Designing a minibinder for a red algal 4a-hydroxytetrahydrobiopterin dehydratase

The target is 4a-hydroxytetrahydrobiopterin dehydratase from Rhodophyta: MYGRLLQQAFLQSRKYFSTEISSKSRCLPCEGIGKTLEREQVQQLLDKVQGWKVSPDNKQIFKNLELPDFMSAIRYFQQIADVAEAEGHHPDLHLTGYNKVRIDLSTHALKGLTENDFIMAMKIDSLGR

The starting design is a 63-residue minibinder: DRKNFRLHIVFPPKDFSKKHVKSFARFIYRLFKKNGYDAFFYRYFYNPKDGEAHIYFRFRKKD

The predicted pose of the binder on its target:
Amino acid sequence: MYGRLLQQAFLQSRKYFSTEISSKSRCLPCEGIGKTLEREQVQQLLDKVQGWKVSPDNKQIFKNLELPDFMSAIRYFQQIADVAEAEGHHPDLHLTGYNKVRIDLSTHALKGLTENDFIMAMKIDSLGR
Amino acid sequence: DRKNFRLHIVFPPKDFSKKHVKSFARFIYRLFKKNGYDAFFYRYFYNPKDGEAHIYFRFRKKD
Repeated sequence: MYGRLLQQAFLQSRKYFSTEISSKSRCLPCEGIGKTLEREQVQQLLDKVQGWKVSPDNKQIFKNLELPDFMSAIRYFQQIADVAEAEGHHPDLHLTGYNKVRIDLSTHALKGLTENDFIMAMKIDSLGR
Repeated sequence: DRKNFRLHIVFPPKDFSKKHVKSFARFIYRLFKKNGYDAFFYRYFYNPKDGEAHIYFRFRKKD
């Protein structure tokens, strides 16, 4: 009985650890974060997002996609804008060739990657196109 | 971490030159204004290294 209670408390405490982020997580102000993610942490978080790659210097993640037309790209950017404004964490958006989109995420104030970048990527992945 | 978006659009110079900036910026402004955003054109740059016209906007939410 006693050992079972300790095991349940341990499993519940793991449930509350901040290292398990999702598309429902909230971005934190970067002023309080202090440090960026290491390559091992970035590789683990890349498994939780779809089609994102990390830059060679480990300072940004990016996603490239091609949409049907120019207005589809603009509407997609408007959806991203709504997510980013709600979280206070904004990507850089690039459009080339009228329909080729690139989305860059980084934590500029810290010159690297934080959990906020992956929270945003997960939320962007959740958008309907 | 920034208060507003940066949007970067690239055109071949045959399809877009500096004379198109005013009308294109107005078009982009109107599109984003419908969704409650102010969009501000702030840079046109012809990049000789890639041979393309680069156009930059900032976006922020209206109150």

The site combines a strand, a helix and nearby loops. The binder's first strand pairs with the target's backbone at L93 and L95, while binder F5 and L7 rest against a patch that includes target F77, A81 and L93. The binder's helix lies along the target's, from F70 to Q78, and its N-terminus reaches target H90, D92 and H108.

Each mutant is made from the best design so far, called the working design. Every structure here, and every gain, loss or lack of change, is a computed estimate rather than a measurement.

1. F5M, R6E, I28N and Y37R together are expected to hurt badly. The mutant has no reliable placement, so only the old contacts offer clues. It gives up the F5 ring against target A81, H90 and L93, and the Y37 hydroxyl that bonds to target D82. Either loss could matter, as could the new acid near target D92.

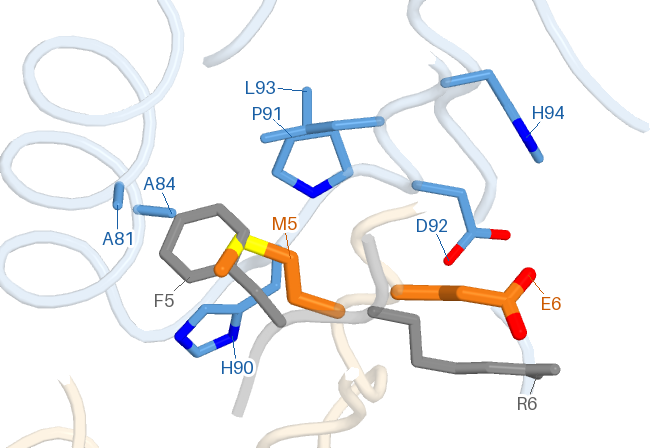
F5M and R6E near target A81, H90, D92 and L93, with old side chains in gray, new ones in orange and target residues in blue. Here and below, any dashes link polar atoms that lie close in one sampled model; a bond that most other predictions lack is treated as absent in the text.

2. D1T, F5Q, L7Y and K61Y are expected to hurt a great deal, leaving the binder's position uncertain. Binder F5 and L7 both touch target L93 in the working design, and polar groups may be poorly suited to that greasy patch.

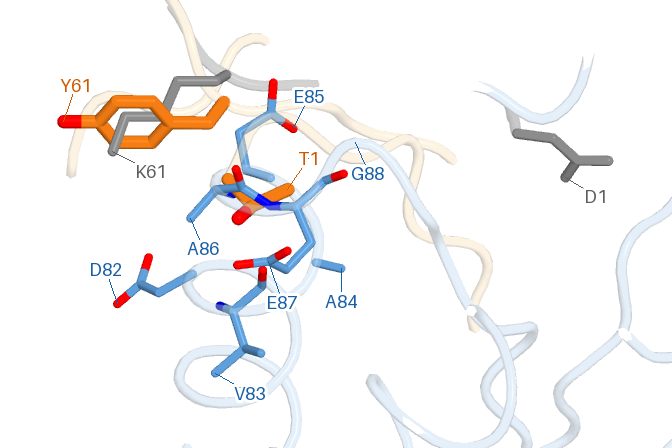
D1T and K61Y, overlaid on the earlier design's pose, with target D82 through G88.

3. The pair R2L and H8L is expected to hurt severely, and no dependable complex emerges. Binder R2 normally forms a salt bridge with target D92, and H8 a hydrogen bond with target H94. A leucine side chain can supply neither, which plausibly explains the drop.

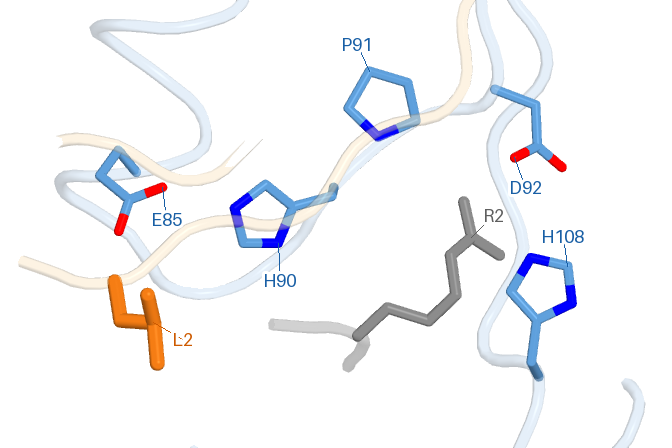
R2L, overlaid on the earlier design's pose, beside target H90, D92 and H108.

4. Combining D1L with L7A is expected to hurt greatly. The new contacts cannot be trusted, but leucine lacks the carboxylate with which D1 bonds to the backbone of target H108 and A109. Alanine is probably too short to replace L7 against target F77 and L93.

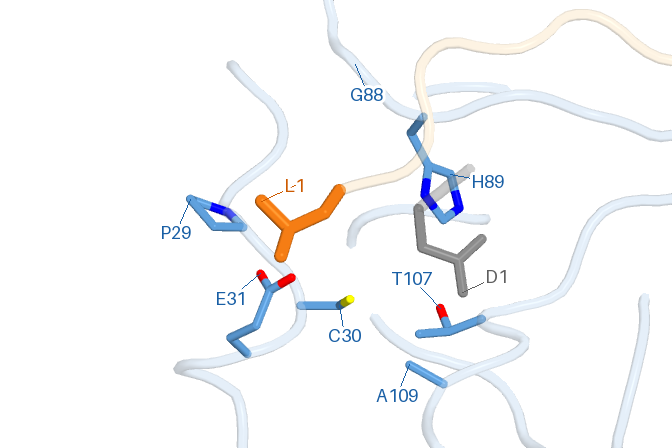
D1L, overlaid on the earlier design's pose, near target C30, T107 and A109.

5. L31F and N35R are expected to help, and both enter the working design. Where the leucine lay against target M71, F31 covers M71, I74 and R75, and binder F27 also gains contact with M71. R35 stays against target Q78 without the asparagine's hydrogen bond. Broader packing along the target helix is a likely reason, though neither substitution is tested alone.

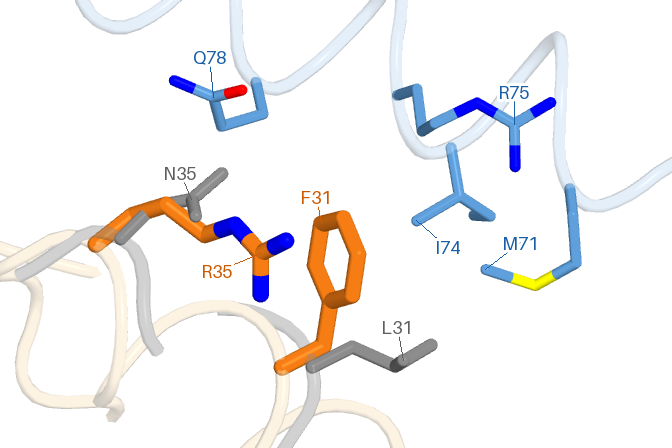
L31F and N35R beside target M71, I74, R75 and Q78.

6. F5K, L7A, I9V and K61L are expected to hurt badly, with no clear binding arrangement. Binder positions 5, 7 and 9 normally present hydrophobic side chains to target F77, A81, L93 and L95. Charging the first and shrinking the others probably undermines that surface.

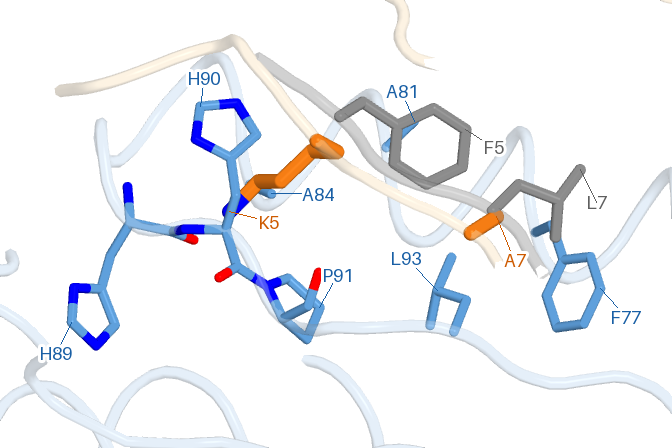
F5K and L7A, overlaid on the earlier design's pose, with target F77, A81, H90 and L93.

7. Two lysine substitutions, R6K and H8K, are expected to hurt. The strands stay paired, and K6 forms a salt bridge with target D92. However, K8 loses the histidine's hydrogen bond and packing with target H94, and binder D15 no longer bonds to target Y98. These losses may outweigh the gains.

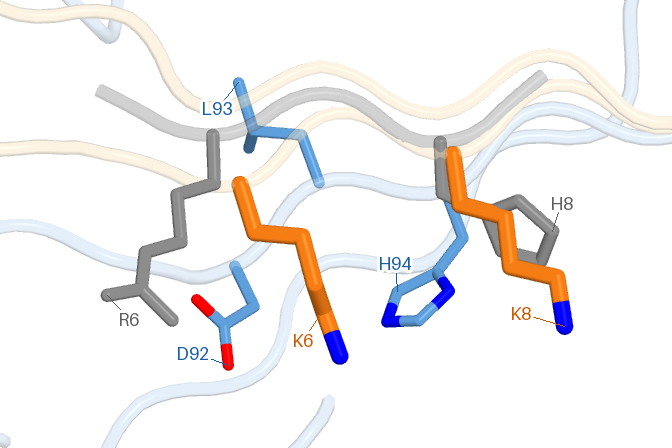
H8K and R6K alongside target D92, L93 and H94.

8. K3N, N4Y, F45E and F59I are expected to help, and all four are carried forward. Their own contacts do not explain why: positions 3 and 4 only graze target H90 before and after, while 45 and 59 make no lasting contact. Elsewhere, binder R2, F5 and R6 gain contacts with target H90, P91 and D92 respectively, although binder D1 and F32 lose some. The benefit may be indirect.

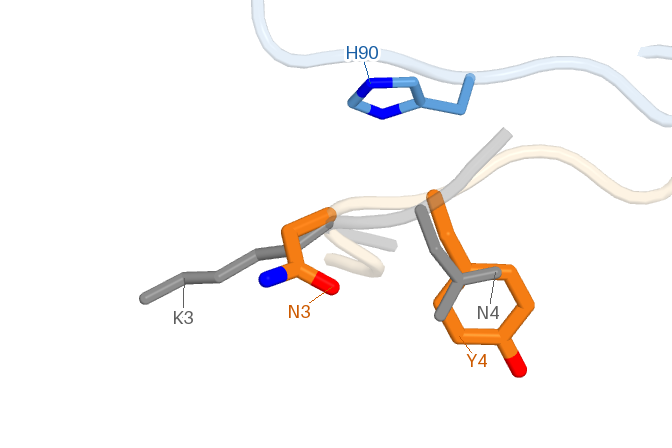
K3N and N4Y near target H90.

9. R2H, N3Y, H8Q and R35Y are expected to hurt sharply. The mutant cannot be placed with any certainty. One possible cause is that histidine, shorter than arginine and mostly neutral, is a poor replacement in the salt bridge from R2 to target D92.

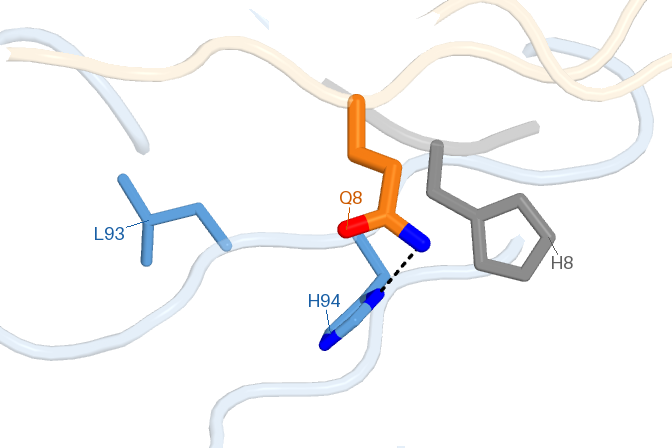
H8Q beside target L93 and H94.

10. Together, R2Y and R35L are expected to hurt. Y2 keeps the backbone hydrogen bond to target H90 and still leans on target H108, and L35 still meets target Q78. The salt bridge from position 2 to target D92 disappears, which suggests that the charge there is useful.

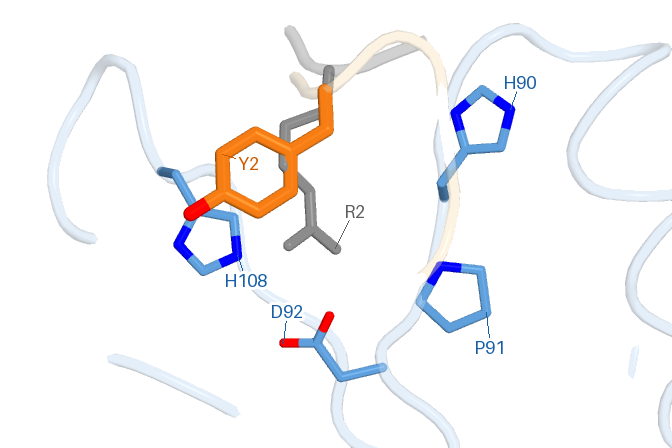
R2Y among target H90, P91, D92 and H108.

11. F11Q and F31Q are expected to hurt. F11 lies against target F70 and Y98, whereas Q11 only brushes Y98. Q31 touches target I74 and makes a backbone hydrogen bond to Q78, but loses M71 and R75. Binder R6, I9 and D15 also lose contacts. Glutamine seems unable to cover the surface that the rings do.

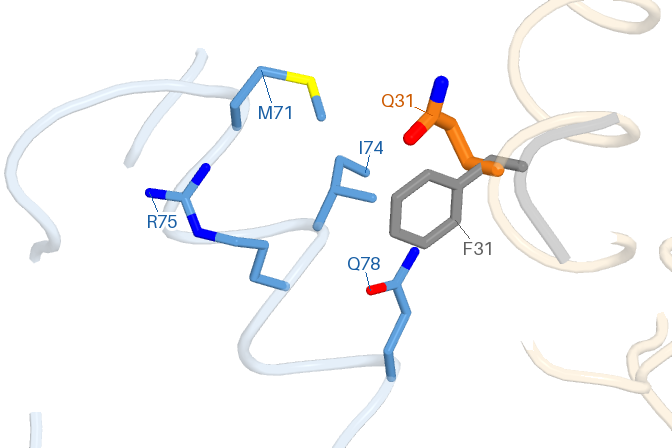
F31Q beside target M71, I74, R75 and Q78.

12. D1W, F5L, F27M and Y37M are expected to make little difference, so the working design stays. The hydrogen bonds of D1 and Y37 vanish, as does F27's contact with target M71. L5, however, keeps the phenylalanine's partners and adds target I80, while M37 still rests on target A81. Either gains offset losses, or the lost contacts matter little.

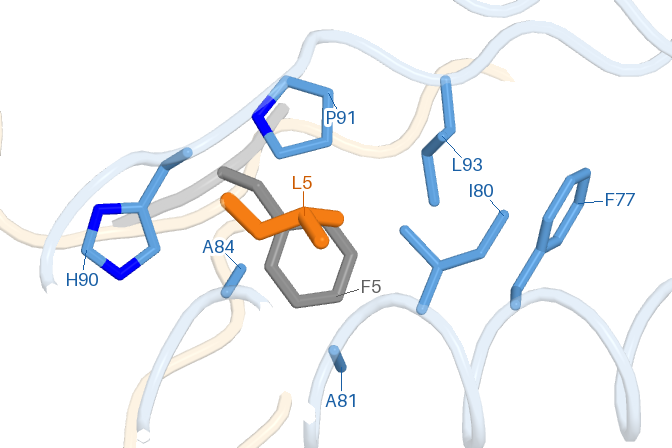
F5L among target I80, A81, H90, P91 and L93.

13. L7I with I9T is expected to hurt greatly. I7 still touches target F77 and L93, and T9 still touches target L95, so these contacts hardly explain it. Further along, binder F11 loses target F70 and binder P12 loses target Y98. Altered branching at 7 or a hydroxyl at 9 may disturb the strand's fit.

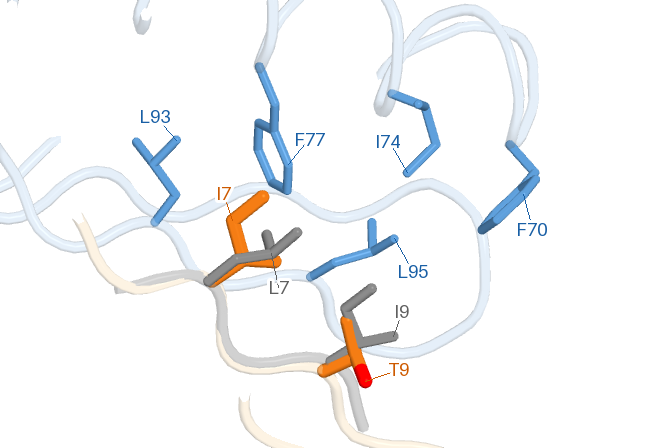
L7I and I9T with target F70, F77, L93 and L95.

14. The set D1H, R2K, F5Y and K61E is expected to hurt severely. Positions 1 and 2 let go of the target, even though lysine keeps the positive charge. Y5 reaches target A84 but loses P91 and L93, and E61 puts a negative charge beside target E85. Any of these could contribute.

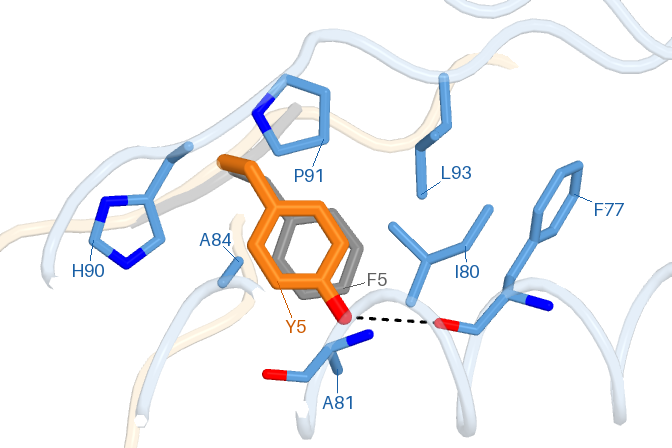
F5Y among target A81, A84, H90, P91 and L93.

15. L7S and I9Y are expected to hurt badly, and the mutant finds no convincing position. Serine probably leaves target F77 and L93 poorly covered, while tyrosine may be too bulky for the place I9 occupies against target L95.

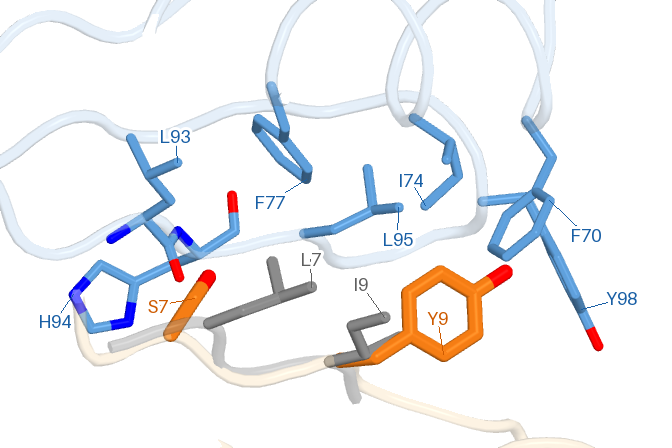
I9Y and L7S, overlaid on the earlier design's pose, with target F77, L93 and L95.

16. R2Q, I9N, F11D and R35Y are expected to hurt a great deal. With no trustworthy complex, the likely reasons lie in what is removed: the charge facing target D92, and the hydrophobic side chains against target L95, F70 and Y98.

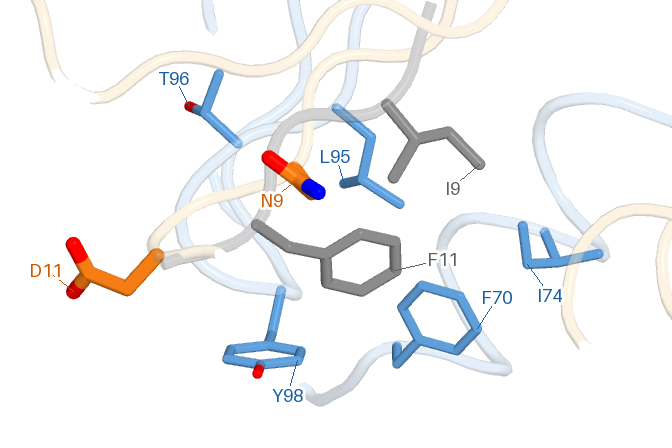
I9N and F11D, overlaid on the earlier design's pose, with target F70, L95 and Y98.

17. N3K, K34E, Y44F and P48K are expected to be roughly neutral and are not kept. Position 3 skims target H90 with either side chain, and the others have no consistent target partner. Undoing K3N here without evident cost hints that it was not the main source of the gain in mutant 8.

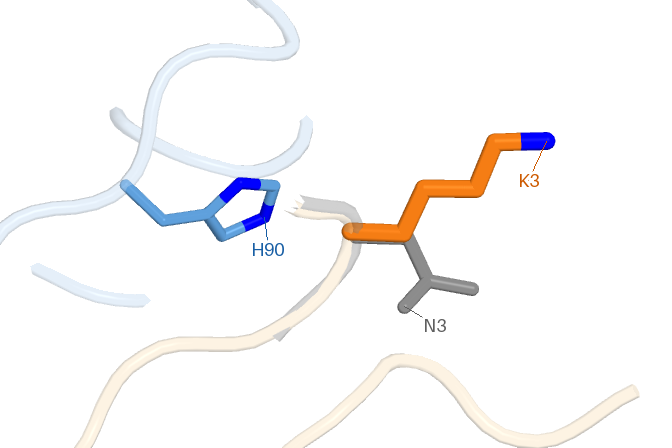
N3K near target H90.

18. Making R2H, F5Y, F32L and R35K is expected to hurt heavily, and the binding geometry is unresolved. The arginine that pairs with target D92 is gone, position 5 brings a hydroxyl to a largely nonpolar patch, and F32 and R35, both against target Q78, are replaced. Their effects cannot be separated.

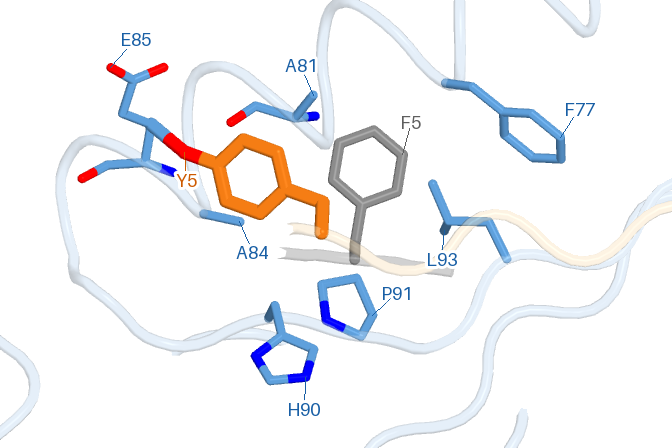
F5Y near target F77, A81, H90 and L93.

19. F5M, I9E, V10E and I28T are expected to hurt greatly, with no reliable fit to the target. I9 and V10 normally lie against target L95 and T96. Adjacent glutamates would probably be costly to bury there and could weaken the strand pairing.

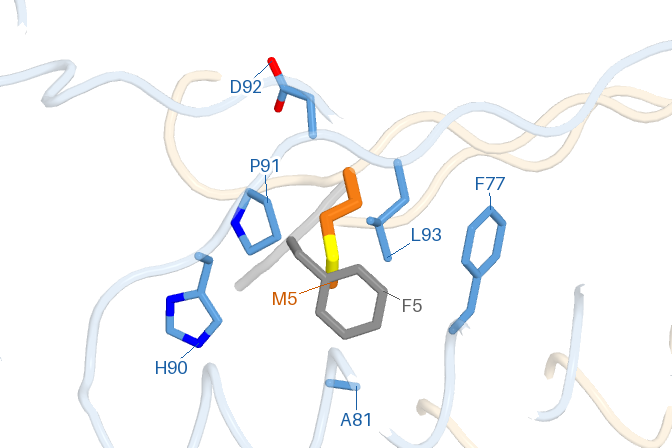
F5M near target F77, A81, H90 and L93.

The best design overall is mutant 8, which carries K3N, N4Y, L31F, N35R, F45E and F59I. It is predicted to be far better than the start, and its interface is modelled with confidence.

Its sequence is: DRNYFRLHIVFPPKDFSKKHVKSFARFIYRFFKKRGYDAFFYRYEYNPKDGEAHIYFRIRKKD

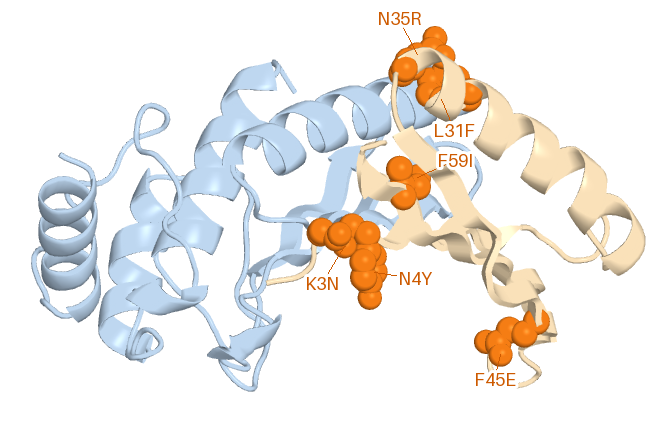
The final complex, with the target in pale blue, the binder in pale orange and the side chains that differ from the start as orange spheres.

The predictions favor a binder that pairs its strand with target L93 and L95 through the backbone of positions 6, 8 and 10, backed by hydrophobic side chains at 5, 7, 9 and 11. Phenylalanine suits position 5, and leucine appears tolerated. L7 and I9 are best kept, since every mutant that changes either is expected to hurt badly. On the polar side, the favored residues are arginine at 2, for target D92 and H108, and histidine at 8, for target H94.

Along the target helix, the predictions favor F31 together with R35, covering target M71, I74, R75 and Q78. The hydrogen bonds of binder D1 and Y37 look more negotiable. Because substitutions always come in groups, these preferences are inferences, but they argue against polar or undersized residues on the strand's hydrophobic face, against trading the rings at 11 and 31 for glutamine, and against replacing R2 or H8.